# Designing a minibinder against a DUF4325 domain-containing protein

The target was a DUF4325 domain-containing protein from Nitrosomonadales, of which this sequence may be a single domain.

Target: MFTYQIKIADSDLASRQAAALLCAQIERRVLAGEKVAIDLSAVFSISESYADELFGVLALRYGLEWLTDHVALHNLKPFVFRAIADAIRQRLSSRSPSTPDIALLAARKALKQRQSRNI

Starting binder, a 65-residue design with two helices: MSEEEEEERELEILIAVMMFLAKQRLAEIMRTGKYSPREIREMAREFIEEFARMYREFLREARRR

Folding the sequences together gives this model.
């Protein structure tokens, strides 16, 4: 199995258009049977709009299990980590509750196990 | 959808997102094999602090209704 390597050269990610182009590139690579690894070592900041157009969109379209299986994120700094988490959370929060998602089912199971351990 | 169901769903989403990011961090550690025990502890501390912050924000939003 081949993993396509993408190194982000910019230190500050703000262009929604650039995010959309990268999103489409990731989609094309995965459809071709590849995985994608994104090297974020140079990145110190990411705007809400960039994180939304790339990570929010991918999570909404394909879910978190798909992201785990096909996209690796390398060298995440704390503020970039937070922006990605917030973008994904916002998109999944706005999605229809009737849409199945294996990652959400796993989280639900973990929460119910914690609640049921109340002895 | 009731407010209680929405809050439970929002918590499930937060947990799922944090689990996804934990898996990303673990895979990077396994891929590189170059992190010292001190670096791994610092990465874990940073993750736990971010999760705690996001969870406190979730609790504040739930109380405002």
């Amino acid at each position: 199995m081949f993993t396509y390597q993408i190194k982000i050269a910019d230190s500050d990610l703000a262009s929604r258009q650039a995010a959309a182009l990268l999103c489409a590139q990731i989609e094309r690579r995965v459809l071709a049977g590849e995985k994608v690894a994104i090297d974020l070592s140079a990145v110190f900041s990411i705007s809400e709009s960039y994180a939304d157009e790339l990570f929010g969109v991918l999570a909404l379209r394909y879910g978190l299990e798909w992201l785990t299986d096909h996209v690796a994120l390398h060298n995440l700094k704390p503020f970039v980590f937070r922006a990605i988490a917030d973008a994904i959370r916002q998109r999944l929060s706005s999605r229809s509750p009737s849409t199945p998602d294996i990652a959400l089912l796993a989280a639900r199971k973990a929460l119910k196990q914690r609640q049921s351990r109340n002895i | 959808m009731s407010e209680e169901e929405e809050e439970e769903r929002e918590l499930e989403i937060l947990i799922a997102v944090m689990m996804f990011l934990a898996k990303q961090r673990l895979a990077e550690i396994m891929r590189t094999g170059k992190y010292s025990p001190r670096e791994i502890r610092e990465m874990a501390r940073e993750f736990i602090e971010e999760f705690a912050r996001m969870y406190r924000e979730f609790l504040r939003e739930a109380r405002r209704r």

The target's site combined helical surfaces bearing nonpolar residues (L64, L67, F81, I84, A85, I88, L92), a strand from V71 to H74, and several arginines, including R82, R89 and R108. The binder's first helix supplied most of the contacts, while its second lay near target F81, R82 and A85.

All structures and binding effects here were computed, not measured. Each step made substitutions in the baseline, the best design up to that point, and was judged against it.

## 1. F20H/R31E

Once the binder acquired F20H/R31E, the predicted complex was far less stable. In the first helix, F20 had rested against target L64, L67, T68 and I88. Histidine touched L64 and E65 and hydrogen-bonded to T68, but left L67 and I88. Binder R31 had hydrogen-bonded to target H74, whereas glutamate found no lasting partner. Either loss could have been responsible.

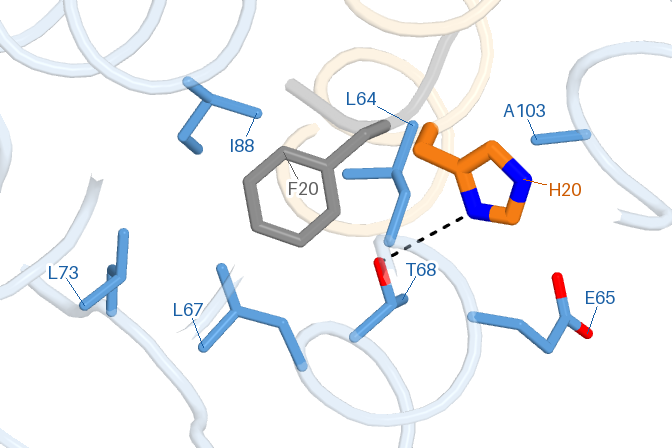
F20H near target L64, L67, T68 and I88, with the old side chain gray, the new one orange and target residues blue. In every panel, a dashed line is a polar contact in that particular model; the discussion ignores those that don't recur across predictions.

## 2. R9Y/E12Q

The bottom line on R9Y/E12Q was poorer predicted binding. Tyrosine removed a positive charge near target R95 and traded contact with P97 for L104. Neutral glutamine lost the salt bridge from binder E12 to target R108, and neighboring contacts with target A103, A107 and L111 went too. These losses may have outweighed any relief from repulsion.

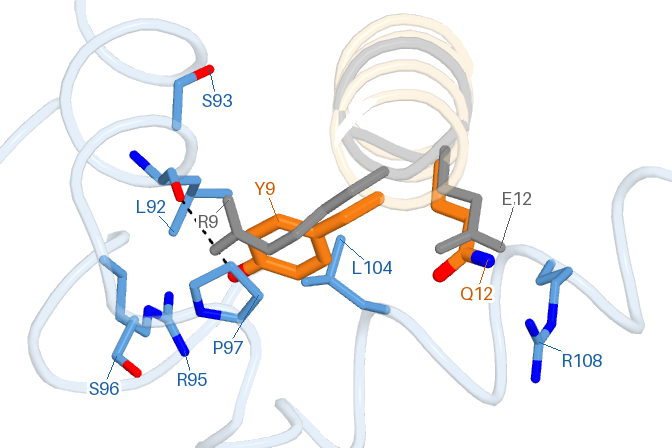
R9Y/E12Q with target R95, P97, L104 and R108.

## 3. F20I/R31I

In this binder, F20I/R31I sharply reduced predicted binding. No reliable bound arrangement emerged, so the new contacts were unknown. Isoleucine is nonpolar but shorter than phenylalanine, and may not have spanned target L64 to I88. It also could not replace binder R31's hydrogen bond to target H74.

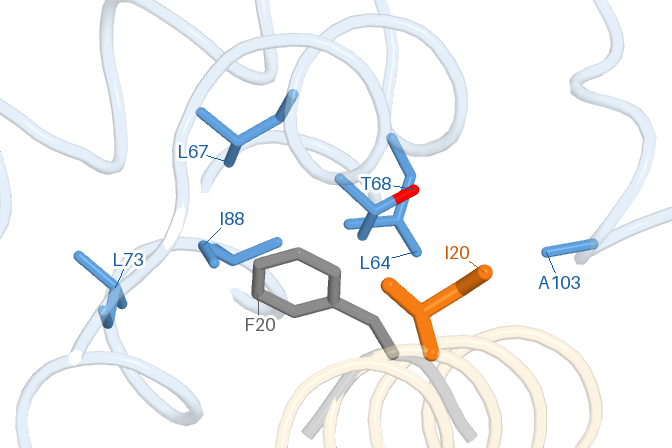
F20I with target L64, L67, T68 and I88.

## 4. E50S/R53V

With E50S/R53V in the second helix, the modelled complex was about as stable as before. Serine kept contact with target F81 and replaced the salt bridge to R82 with a hydrogen bond. Valine still touched R82, without arginine's like charge. Lost attraction and lost repulsion may have cancelled, and the starting design remained the baseline.

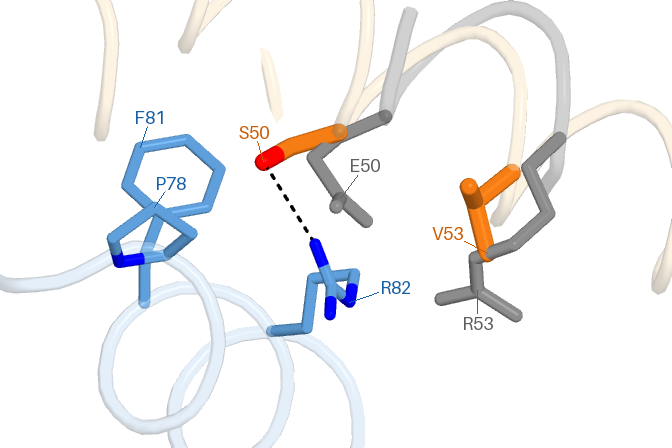
E50S/R53V beside target P78, F81 and R82.

## 5. I13M/L14A

The verdict on I13M/L14A was much poorer predicted binding. Binder I13 had nestled among target R89, L92, S93 and L104, with binder L14 also against R89. The variant could not be placed with confidence. A more flexible methionine and a much smaller alanine may have loosened this part of the first helix's fit.

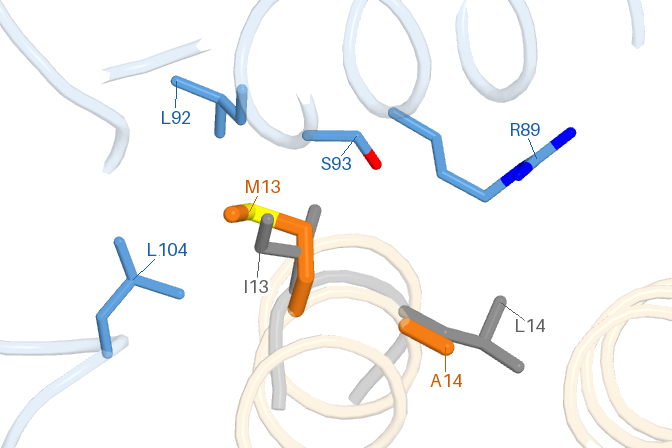
I13M/L14A with target R89, L92, S93 and L104.

## 6. E10D/F20I

E10D/F20I greatly weakened computed binding. Aspartate shortened the side chain that had hydrogen-bonded to target S93, and isoleucine removed the ring lying against target L64, L67, T68 and I88. As in step 3, the binder's position was uncertain. That cast suspicion on the shared F20I, although it was never tested alone.

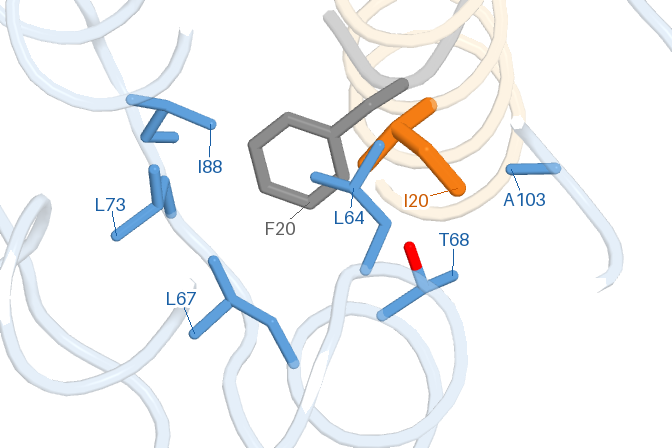
F20I near target L64, L67, L73 and I88.

## 7. L14F/F20H

When the binder took on L14F/F20H, the complex was predicted to be far less stable. Binder F14 touched target R89 as leucine had. Binder H20 contacted target L64 and L67 and hydrogen-bonded to T68, but again missed I88. Both histidine variants suggested that a hydrogen bond was poor compensation for a large nonpolar ring.

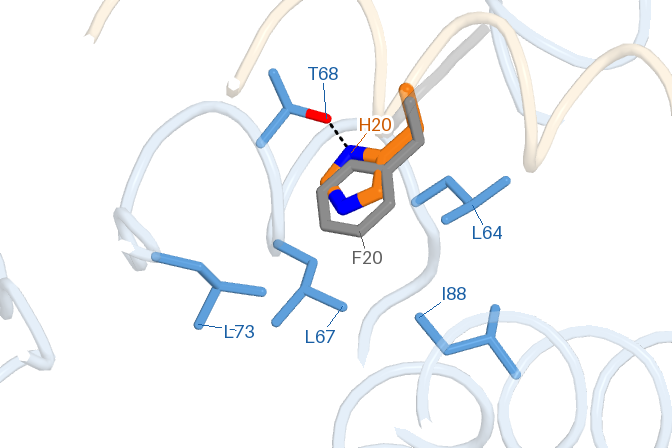
F20H among target L64, L67, T68 and I88.

## 8. L21M/M54V

For L21M/M54V, the result was poorer predicted binding. In the first helix, M21 retained leucine's contacts with target F81 and A85 and added I84. In the second, M54 had reached target A85, but valine made no consistent contact. Its shorter reach and weaker preference for helices were plausible costs.

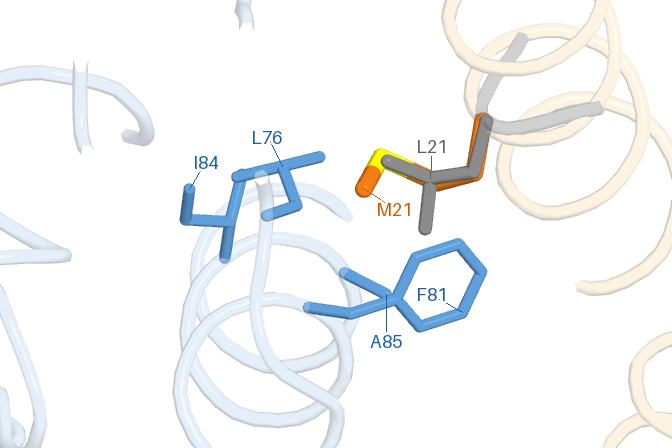
L21M beside target F81, I84 and A85.

## 9. E8L/L21M

In this binder, E8L/L21M boosted predicted binding. Binder E8 had lacked a steady partner, whereas leucine lay against target R108, whose long side chain offers some nonpolar surface. The unbranched M21 again reached target I84. Elsewhere, binder R25 gained a hydrogen bond to the target L76 backbone and binder E61 a salt bridge to target R89, although binder L11 and I13 lost contacts.

Since L21M also appeared in step 8, its companion substitution evidently mattered. E8L/L21M was carried forward as the baseline.

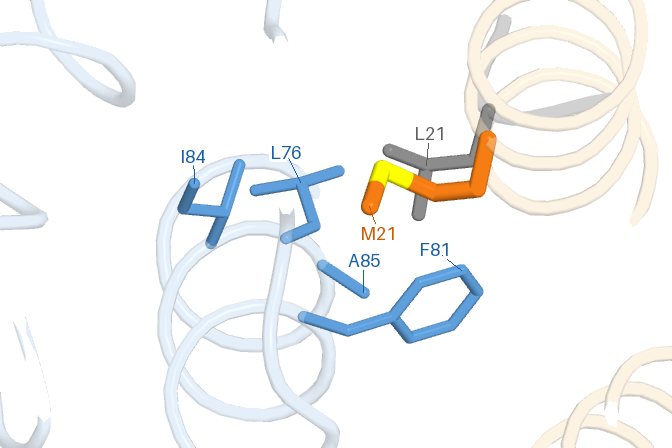
L21M with target L76, F81, I84 and A85.

## 10. E28L/E61Q

With E28L/E61Q added, the modelled complex was far less stable. Leucine touched target H74 as binder E28 had, but Q61 only grazed target R89, losing the salt bridge. Removing two negative charges may have weakened attraction to this arginine-rich site.

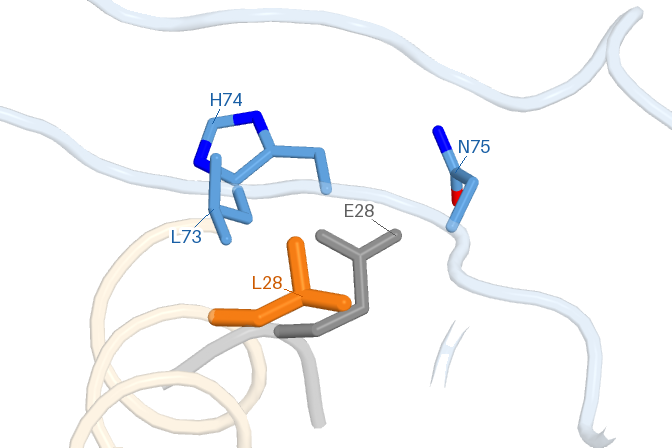
E28L beside target L73, H74 and N75.

## 11. R9D/R25W

The bottom line on R9D/R25W was much poorer predicted binding. In the baseline, binder R9 had hydrogen-bonded to the target backbone at L92 and R95, and binder R25 at L76. Neither replacement kept those bonds. The binder shifted, losing contacts with target F81, I84 and I88. Arginine's reach and hydrogen-bond donors may have mattered more than the repulsion between binder R9 and target R95.

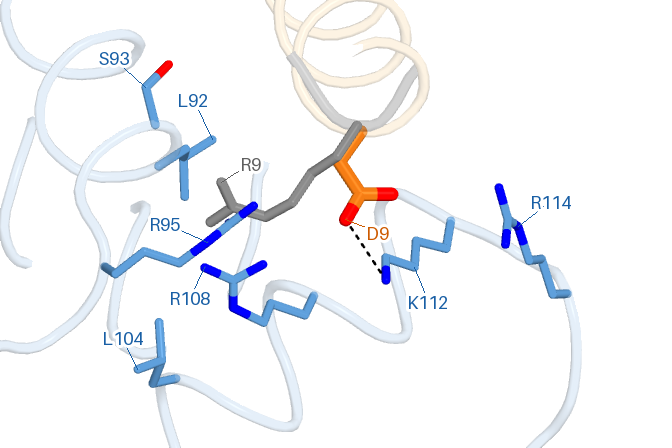
R9D with target L92, R95 and R108.

## 12. E10Q/A16S

E10Q/A16S strengthened computed binding. Binder Q10 preserved glutamate's contacts with target S93 and added a hydrogen bond to its backbone. An amide can donate as well as accept hydrogen bonds, which may have explained the gain, though Q10 was not tested alone. Binder S16, like alanine, only brushed target L64, and binder R25 lost its bond to target L76. Both substitutions joined E8L/L21M in the baseline.

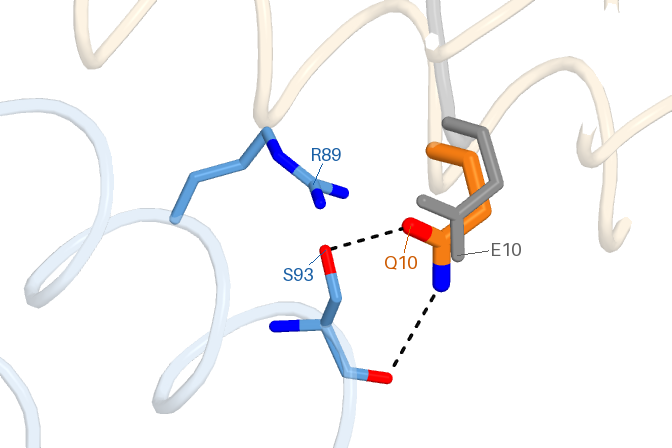
E10Q beside target R89 and S93.

## 13. M54I/F58Y

Once the binder acquired M54I/F58Y, the predicted complex was far less stable. Binder M54 had lain across target A85 and R89, while isoleucine scarcely reached R89. Binder Y58 added only a glancing contact with that arginine. The first helix also lost contacts with target F81, I84 and I88. As in step 8, a branched side chain seemed a poor replacement for methionine.

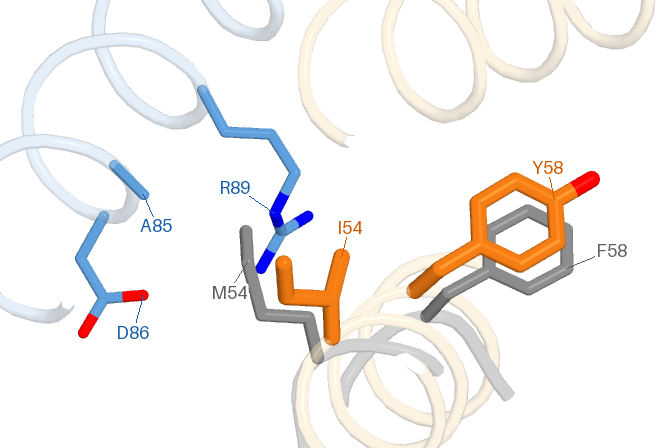
M54I/F58Y near target A85, D86 and R89.

## 14. S16Y/E28K

The verdict on S16Y/E28K was much poorer predicted binding. Tyrosine pressed against target L64 and hydrogen-bonded to the E65 backbone, going well beyond serine's reach. However, lysine gave up binder E28's contact with target H74, and binder Q24 lost its bond to the target V71 backbone. The added bulk or the charge reversal may have disturbed the fit along the strand.

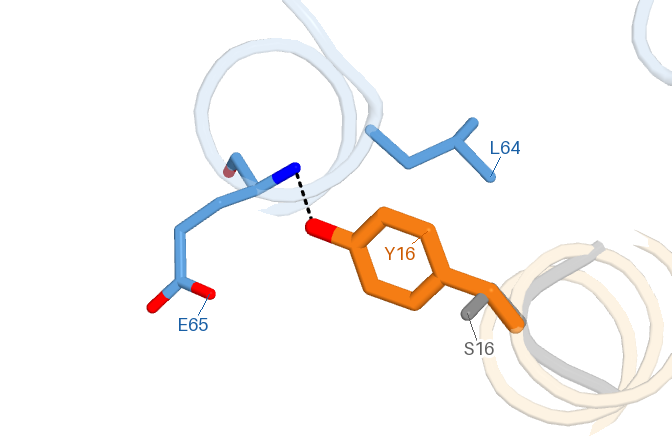
S16Y beside target L64 and E65.

## 15. E12I/E50R

In this binder, E12I/E50R reduced predicted binding. Binder E12 had no regular partner in this baseline, and isoleucine found target A103, A106 and A107. Binder R50 formed a salt bridge with target D86, but replaced glutamate's attraction to R82 with a like charge. That repulsion, with lost interactions at target H74, F81 and I88, may have outweighed the additions.

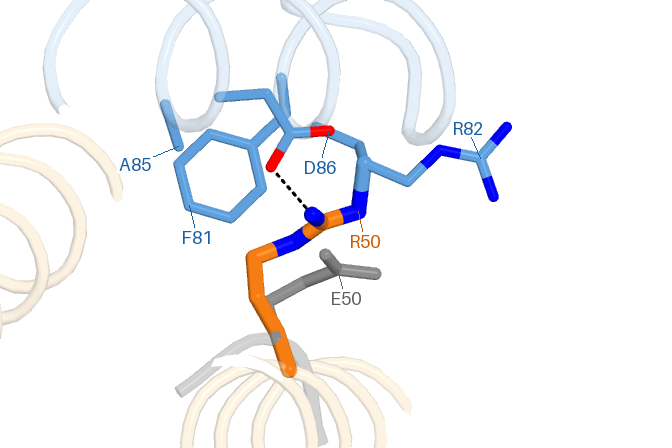
E50R with target F81, R82 and D86.

## 16. Q24W/M54V

With Q24W/M54V, the modelled complex was far less stable. Binder Q24 had hydrogen-bonded to the target backbone at V71 and L73. Tryptophan kept only the V71 bond, while contacting target L67, T68, L73 and I84. Valine lost binder M54's contacts with target A85 and R89. M54V had accompanied a decline before, so the blame could not be assigned to tryptophan alone.

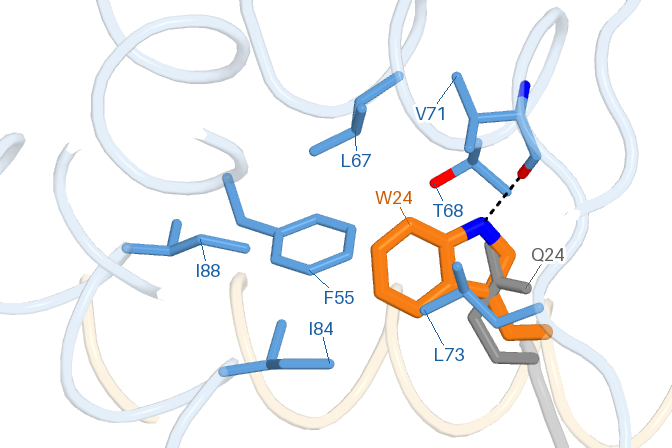
Q24W among target L67, T68, V71, L73 and I84.

## 17. Q24M/R53K

For Q24M/R53K, the result was poorer predicted binding. Methionine still touched target L73 but lost both of glutamine's hydrogen bonds, again suggesting that the strand suited an amide. Lysine lost the salt bridge that binder R53 made to target D86 in the baseline. A new bridge from binder E57 to target R82 apparently did not compensate.

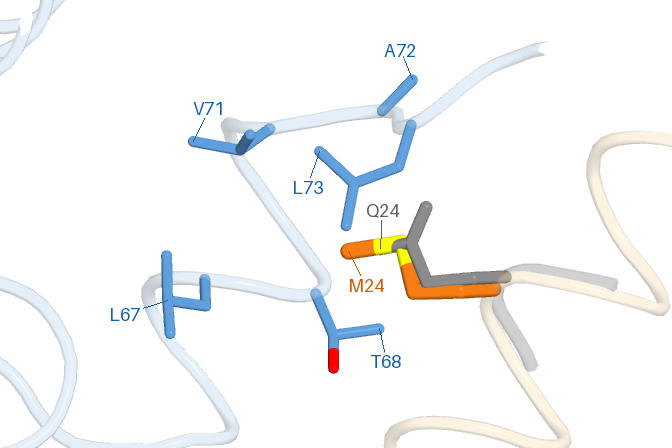
Q24M beside target V71, A72 and L73.

## 18. M18A/E28D

M18A/E28D weakened computed binding. Alanine lost binder M18's contact with target F81. Aspartate kept the charge and the contact with target H74, and added a hydrogen bond to the N75 backbone. Binder V17 and M54 also lost contact with target I88 and R89, respectively, so reduced packing seemed the likelier cause.

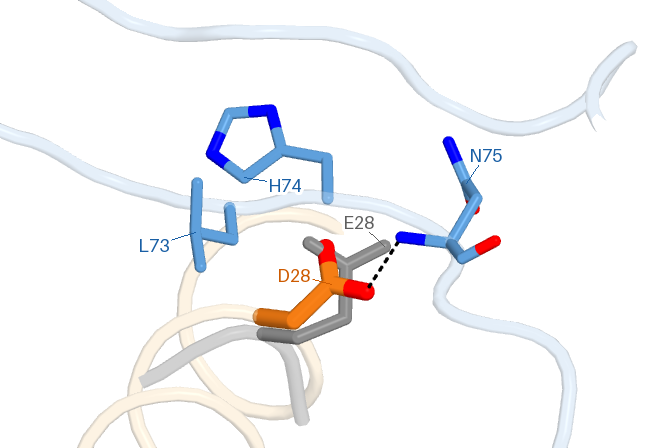
E28D near target L73, H74 and N75.

## The resulting design and the target's preferences

The best design came from step 12. It carried E8L/E10Q/A16S/L21M, had a confidently modelled interface, and was predicted to bind better than the start.

Final binder: MSEEEEELRQLEILISVMMFMAKQRLAEIMRTGKYSPREIREMAREFIEEFARMYREFLREARRR

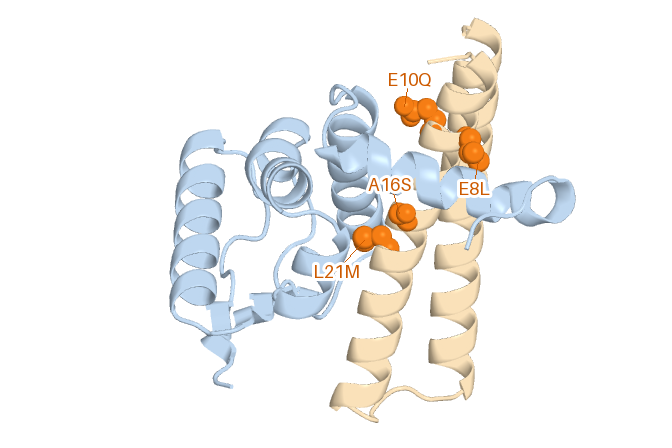
The final complex, with the target pale blue, the binder pale orange and side chains that differ from the start as orange spheres.

Because substitutions came in pairs, preferences at single positions remained inferences. The predictions favored a nonpolar center on the binder: an aromatic F20 against target L64, L67 and I88, flanked by aliphatic I13 and V17, with long, flexible M18, M21 and M54 covering target F81, I84, A85 and R89.

Around that center, they favored side chains able to hydrogen-bond to the target backbone: the binder's Q24 amide for V71 and L73, its Q10 amide for S93, and its R9 for L92 and R95. The best design also kept binder E28 and R31 at target H74, and paired binder E50, R53 and E61 with target R82, D86 and R89, although E50S/R53V was tolerated.

The predictions argued against histidine or isoleucine at binder position 20, valine or isoleucine at 54, nonpolar replacements at 24, alanine at 14 or 18, and charge reversals at 9, 28, 31 or 50. New contacts seldom improved predicted binding when central packing or backbone hydrogen bonds were lost along the way.